A nanobody against the leucine-responsive regulatory protein

The target was the leucine-responsive regulatory protein from Pseudomonadota: MQLDDFDKKILELMQKNSRIPTETIAEQIGLSTSAVQRRLKKMREEKVILNEIVVVAPQYLTHTMTFIAGMEIERDNYEVLARFKAWAKAKDNIQQIYYVTGQVDLMIVVTAADAVAYDAFIELLMQENPQIQRVKTHVVLDKPKQSFYVPLKEAQQ

The starting nanobody was: QVQLVESGGRLVQTGGSLRLSCAASGDTLSIYRMGWFRQAPGKEREFVAAISWSDGRTYYADSVAGRFTISRDNAKNTVALQMNSLKPEDTAIYYCAARLRELSTGTRSYWGQGTQVTVSS

Co-folded model of the target and the binder:
């Protein structure tokens, strides 16, 4: 799907607050409310808008600790990565998985109730994925910003 | 660095018993868990058993629970796997593994060379 300048302006506003009224979007960008509604419907249908989720205040959650782990794997990147990714995708407490450059091959974001629960999970991870040679863990002490926002300024080529 | 040397793999008949041993040497003070994995022909390496260094707790794969017993000798940095009621499905290369916590390298695994266990009918 090709995005025009109006679609990009709508997405800028939606990325910051997906509950913004379509009337407010329409006023800000100079379209009718019905035109904004049609554009949003199309962008959801065409998978331009992939997902809409809520962020819950941590005091209402049980897995309040977050860990970021860098992992090294045995040299055989494609098959080992695919197998681990499939295993990890089924684990709700693995919040994010990144294939990265540098001294580690993967980074994962894991939620857990405490350090003991986290340690038990890493033991399970390494037990079921023996190709993981090393896990380096960083305990997240604070999360001052968590965002999926990406500016929709025209990309330079 | 840690070196692991397995011994005891051989040919045995179905229903038989076998004892595997693994000795750790080198920088062994950081070991917190040791255990065994196995790899059958055409299959991926799979967990068999482990023992925690601090409290001696043992862990077993469902396929071997009740038949295999892992034990340790802390004075010799040695783990053993007693395998009873062996089945043809237990045929594999058995690998000793050690899990270490190192300040500069995090949590790391070391592996032995493997020892062949073959269970015939």
């Amino acid at each position: 799907m090709q995005l025009d300048d109006f679609d990009k302006k709508i997405l800028e506003l939606m990325q910051k607050n997906s509950r913004i009224p379509t009337e407010t979007i329409a006023e800000q960008i100079g379209l009718s409310t019905s035109a904004v509604q049609r554009r949003l419907k199309k962008m959801r249908e065409e998978k331009v808008i992939l997902n809409e989720i809520v962020v819950v205040a941590p005091q209402y959650l049980t897995h309040t600790m977050t860990f970021i782990a860098g992992m090294e794997i045995e040299r055989d990147n494609y098959e080992v990565l695919a197998r681990f990714k499939a295993w990890a995708k089924a684990k709700d407490n693995i919040q994010q998985i990144y294939y990265v450059t540098g001294q580690v091959d993967l980074m994962i974001v894991v939620t857990a109730a405490d350090a003991v629960a986290y340690d038990a999970f890493i033991e399970l991870l390494m037990q079921e994925n023996p190709q993981i040679q090393r896990v380096k863990t960083h305990v997240v002490l604070d999360k001052p910003k968590q965002s999926f926002y990406v500016p929709l300024k025209e990309a330079q080529q | 660095q840690v070196q692991l040397v397995e011994s005891g793999g051989r040919l045995v008949q179905t229903g038989g018993s076998l004892r595997l041993s693994c000795a750790a040497s080198g920088d062994t003070l950081s070991i917190y868990r040791m255990g065994w994995f196995r790899q059958a022909p055409g299959k991926e390496r799979e967990f068999v058993a482990a023992i925690s260094w601090s409290d001696g707790r043992t862990y077993y794969a469902d396929s071997v629970a009740g038949r295999f017993t892992i034990s340790r000798d802390n004075a010799k940095n040695t783990v053993a796997l007693q395998m009873n009621s062996l089945k043809p499905e237990d045929t594999a290369i058995y690998y000793c593994a050690a899990r270490l916590r190192e300040l500069s390298t995090g949590t790391r695994s070391y592996w032995g060379q493997g020892t062949q266990v073959t269970v015939s009918s």

The site spanned a helical stretch of the target (D119, E123, M126, Q127), a loop (N129, P130, I132) and a strand (Q133 to T137), plus R83 on another helix. The nanobody's CDR3 ran along the strand, CDR1 faced the helix, and framework residues met Q127, P130 and R83. Residues are numbered sequentially, not by an antibody scheme. All structures and binding outcomes here were computed, and none came from an experiment. Each variant was compared with the template, the best design up to that point.

The first variant, R101L with S109A in CDR3, was predicted to reduce affinity sharply. Binder R101 had formed a salt bridge with target D119, and S109 a main-chain hydrogen bond with target Q133. Leucine cannot make that bridge, but the variant could not be placed reliably on the target, so the cost of each mutation was unclear.

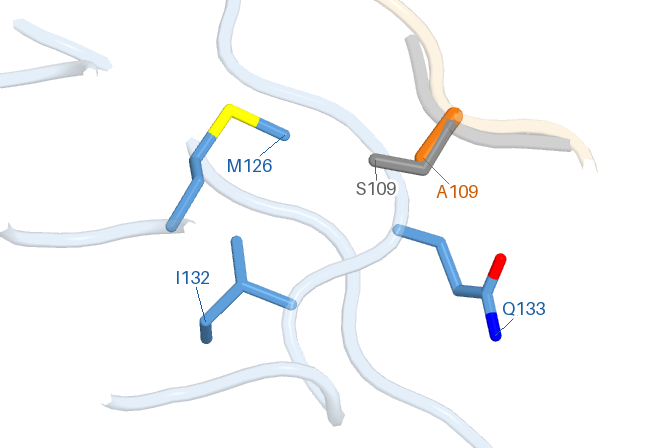
S109A near target M126, I132 and Q133, with the variant laid onto the earlier pose (old side chain gray, new one orange, target residues blue). Each close-up shows one of several predicted models, with close polar atoms joined by dashes; some don't hold up in repeat predictions, and the text doesn't count them.

For T107I with S109R, also in CDR3, predicted binding was stronger than for the template. Isoleucine kept the threonine's contact with target M126 and its main-chain bond to V135. R109 kept the bond to Q133, lay against M126 and P130, and hydrogen-bonded to the target backbone at M126, N129, P130 and I132. Carbonyls at the end of a helix often lack partners, so arginine's hydrogen-bond donors plausibly suited this spot, although neither mutation was tested alone. Binder R99 also gained a bond to the backbone of target E123. This variant became the template.

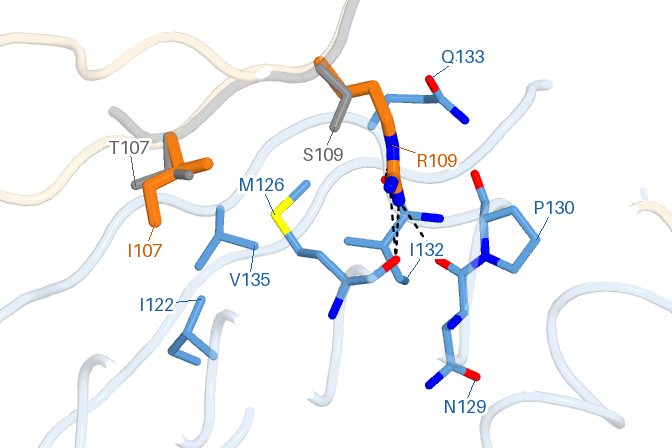
S109R and T107I with target I122, M126, N129, P130, I132, Q133 and V135.

Once E102R and R109Y were made, the modelled interaction was badly undermined. Binder E102 had paired with target R134, where an arginine would bring like charges together, and tyrosine lacks the spread of donors that R109 had offered the target backbone. Either could have mattered, but no trustworthy complex emerged to check.

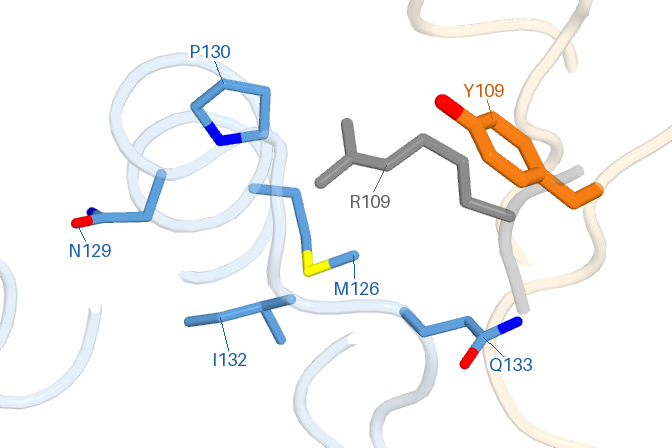
R109Y beside target M126, N129, P130, I132 and Q133.

The I107P variant was predicted to bind less strongly than the template. Proline still touched target M126, added contact with V135 and kept a main-chain bond to it, but binder T105 lost its hydrogen bond to the backbone of target T137. The rigid ring may have disturbed how CDR3 followed the strand.

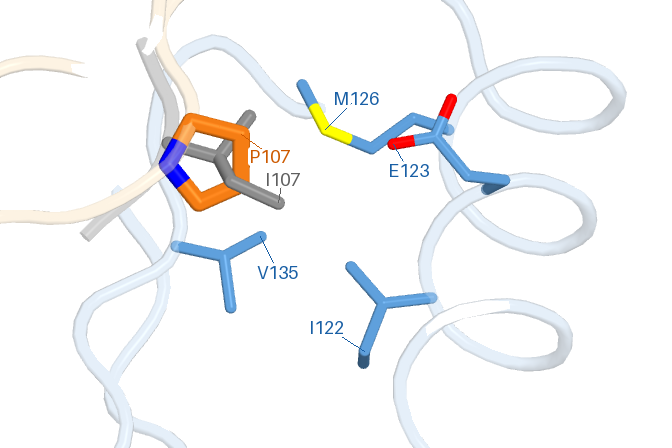
I107P among target I122, E123, M126 and V135.

R33L in CDR1 with R99G in CDR3 was scored as strongly affinity-reducing. Both arginines had formed salt bridges with target E123, and R99 had also rested against M126. The variant had no dependable bound model. Removing both positive partners of E123 at once was a possible cause, as was leaving no side chain at 99.

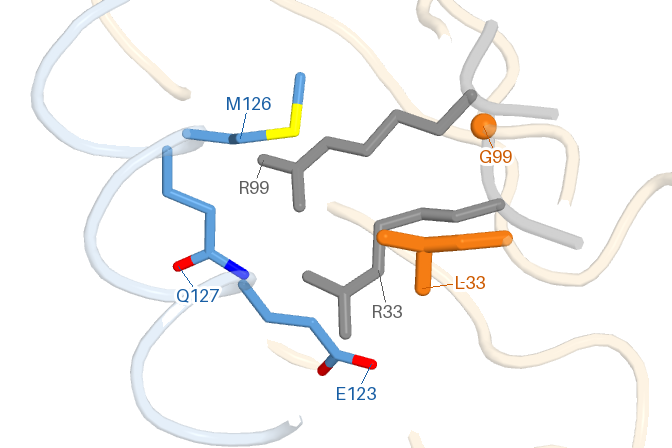
R33L and R99G with target E123, M126 and Q127.

With Y59K in CDR2 and R109M, computed binding fell far below the template's. Lysine hydrogen-bonded to target Q127, which the tyrosine had only grazed. Methionine touched M126 and Q133 and kept the main-chain pairing, but lost all of the arginine's side-chain bonds to the target backbone. That loss seemed the likelier cause, suggesting that a long, greasy side chain was not enough at 109.

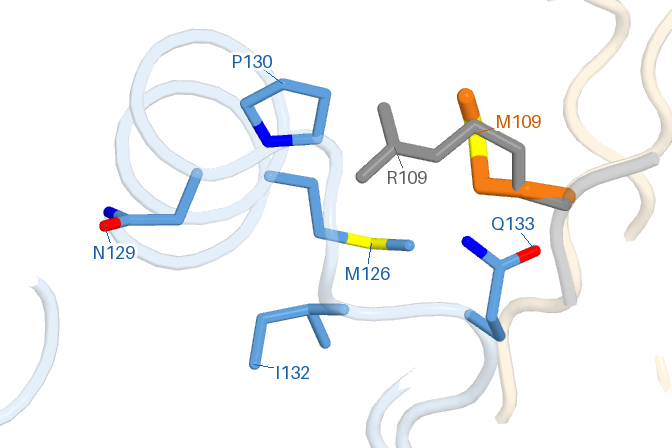
R109M beside target M126, N129, P130, I132 and Q133.

Once G106E was made in CDR3, the predicted interaction was strengthened. Glycine had hardly reached target V135 and K136, whereas glutamate lay against R134 and K136 and formed a salt bridge with R134, replacing the one from binder E102. Binder T105 also exchanged its earlier bond to target T137 for one between the two main chains. Filling the space beside two long, basic side chains probably helped, and G106E was carried forward.

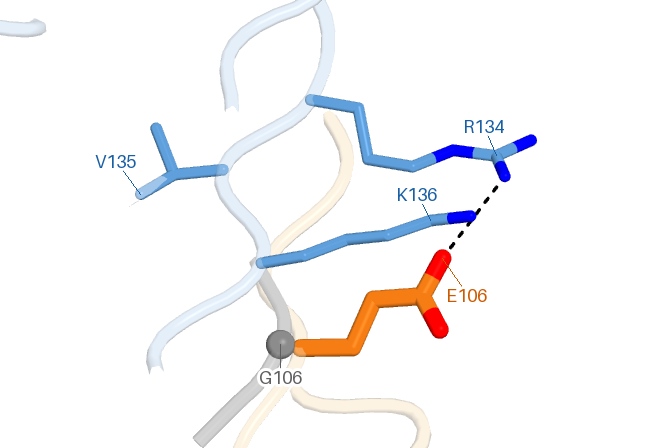
G106E with target R134, V135 and K136.

The variant carrying R108Y and R109S was expected to bind far less strongly than the template. Binder R108 had lain against target R134 despite their like charges, while serine was too short to reach the backbone groups that R109 had held. With no reliable placement on the target, the tyrosine's effect could not be separated out.

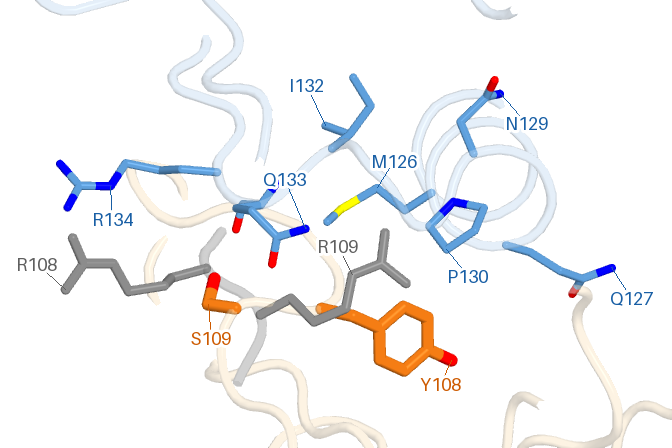
R109S and R108Y, laid onto the earlier pose, with target M126, Q127, N129, P130, I132, Q133 and R134.

R101V with R108K was predicted to be strongly affinity-reducing. By now binder R101 only brushed target D119, and valine made no lasting contact. Lysine sat against target R134 much as arginine had. Binder E102 regained its bridge to R134, but Y32 no longer rested against target E123, and T105 lost its main-chain bond to T137. The small changes at the mutated positions did not readily explain so large a drop.

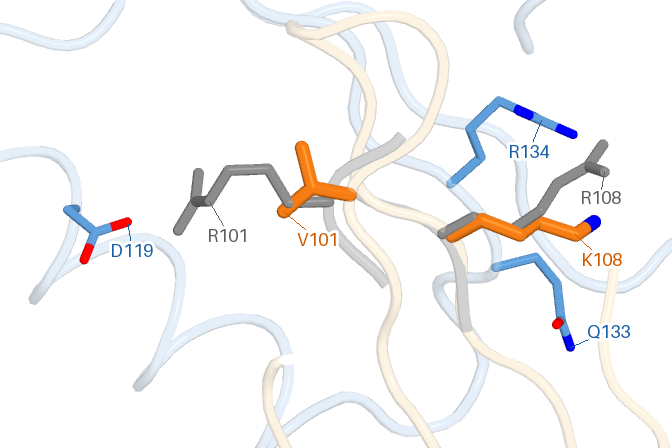
R108K and R101V with target D119, Q133 and R134.

For R108K alone, modelled binding was about level with the template's, which stayed in place. Lysine kept both the contact and the charge mismatch with target R134. This pointed to R101V as the main source of the previous drop, perhaps through an effect on the shape of CDR3.

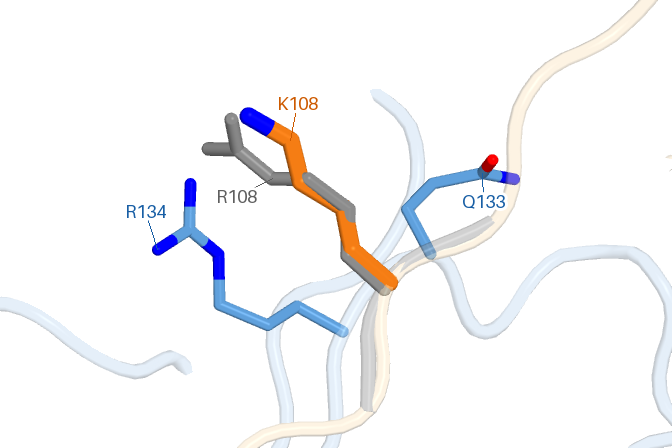
R108K beside target Q133 and R134.

After S52N and W53R in CDR2, the computed interaction was essentially preserved. Neither position held the target before or after, which probably explained the tolerance, although binder F37 lost its contact with target Q127. The mutations were not kept.

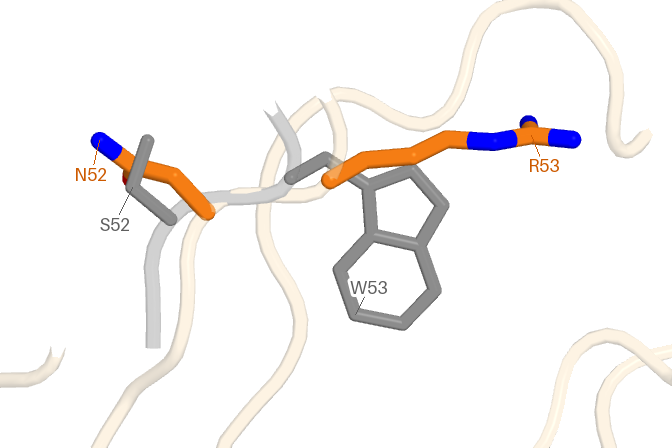
S52N and W53R, with no target residue close enough to be drawn.

The Y59S variant was predicted to bind about as strongly as the template. Serine, like tyrosine, only skimmed target Q127, and binder Y32 lost its packing against target E123 at no evident cost. The aromatic ring at 59 seemed dispensable, but the template was unchanged.

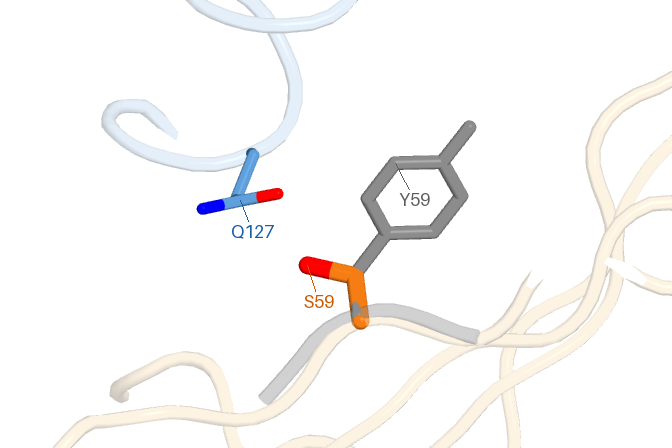
Y59S near target Q127.

E106M with R108E came out as roughly affinity-neutral in the prediction. Methionine still lay against target R134 and K136 but gave up the salt bridge, which E108 now supplied, and binder W111 lost a hydrogen bond to target Q133. The acid could apparently move along CDR3 while 106 stayed filled, though relieving the like-charge contact this way brought no net gain. The pair was not adopted.

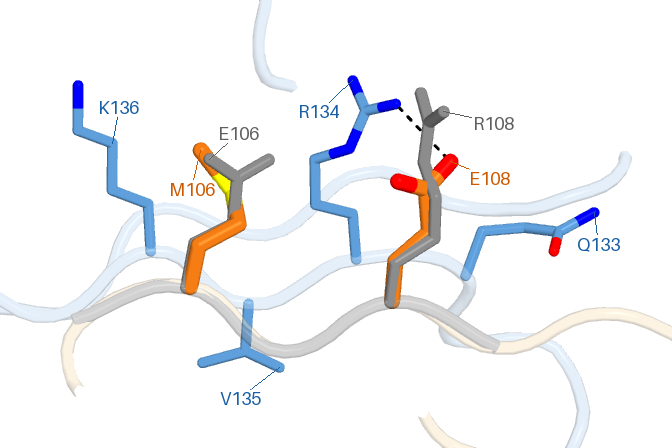
E106M and R108E with target Q133, R134, V135 and K136.

For R101N with R109V, predicted binding was far weaker than for the template. Valine has no side-chain donors to replace the bonds from R109 to the target backbone, and asparagine removed the arginine near target D119. No credible complex was obtained, so the loss could not be divided between them.

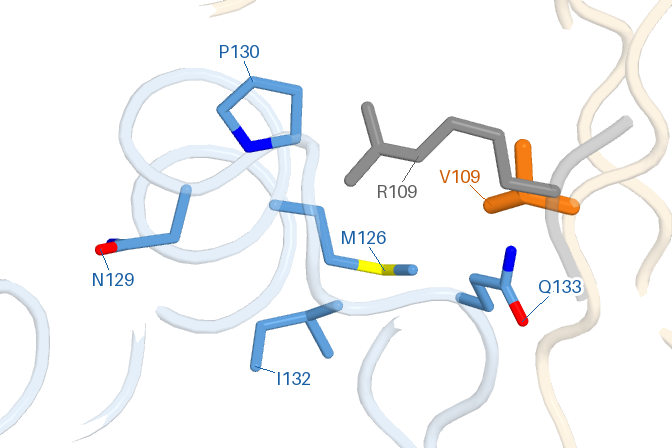
R109V beside target M126, N129, P130, I132 and Q133.

Once R99L and L103S were made in CDR3, the modelled interaction was strengthened. Leucine gave up the salt bridge with target E123 but kept the contact with M126, while position 103 had no stable target contact in either form. Binder Y32 lost its hydrogen bond to E123, and I107 its contact with M126. The contacts therefore did not explain the gain. Leucine may have suited the nonpolar methionine while binder R33 still paired with E123, but L103S could also have contributed. Both mutations were kept.

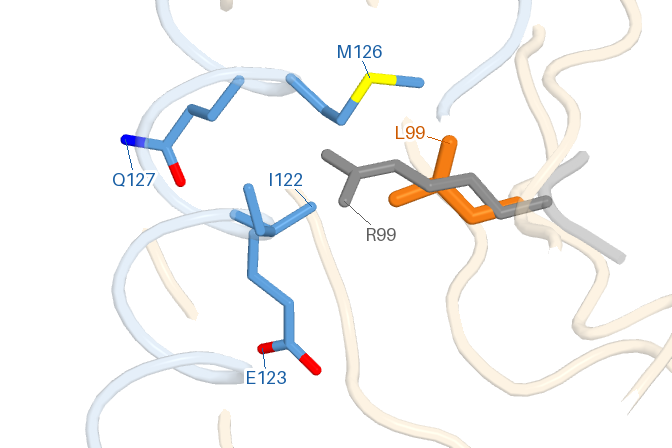
R99L with target I122, E123, M126 and Q127.

That variant was the best overall. It carried R99L, L103S, G106E, T107I and S109R, had a confidently modelled interface, and was predicted to bind far better than the starting nanobody.

Its sequence was: QVQLVESGGRLVQTGGSLRLSCAASGDTLSIYRMGWFRQAPGKEREFVAAISWSDGRTYYADSVAGRFTISRDNAKNTVALQMNSLKPEDTAIYYCAALLRESSTEIRRYWGQGTQVTVSS

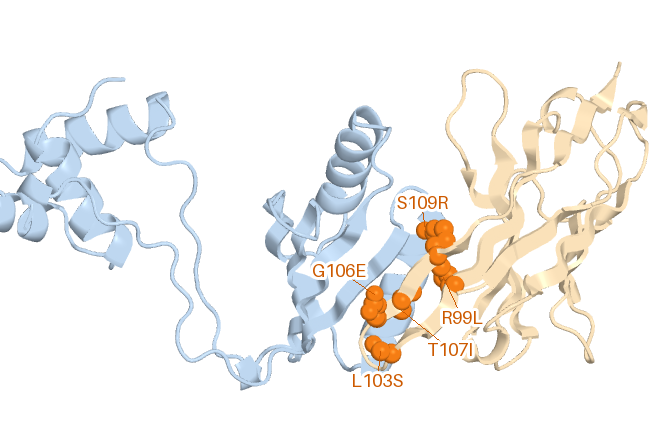
The final complex, with the target pale blue, the binder pale orange and the side chains that differ from the start as orange spheres.

For this target, the predictions favored a CDR3 whose main chain paired with the strand, through binder 105, 107 and 109 opposite target T137, V135 and Q133. They favored arginine at 109, bonding to the target backbone from M126 to I132. Every variant that replaced it fared far worse, though each carried a second mutation. They also favored a long side chain at 106 against target R134 and K136, with an acid at 106 or 108. Leucine at 99 fitted against target M126, with binder R33 holding E123 and Q127. Binder F37, F47, R45 and W111 covered target Q127 and P130 between them, and E44 paired with target R83, but these framework positions were never varied.

The predictions argued against proline at 107, against R33L and R99G together, and against replacing R101 despite its faint contact, although that position was never changed alone. The substitutions tried at 52, 53 and 59 in CDR2 offered no predicted gain.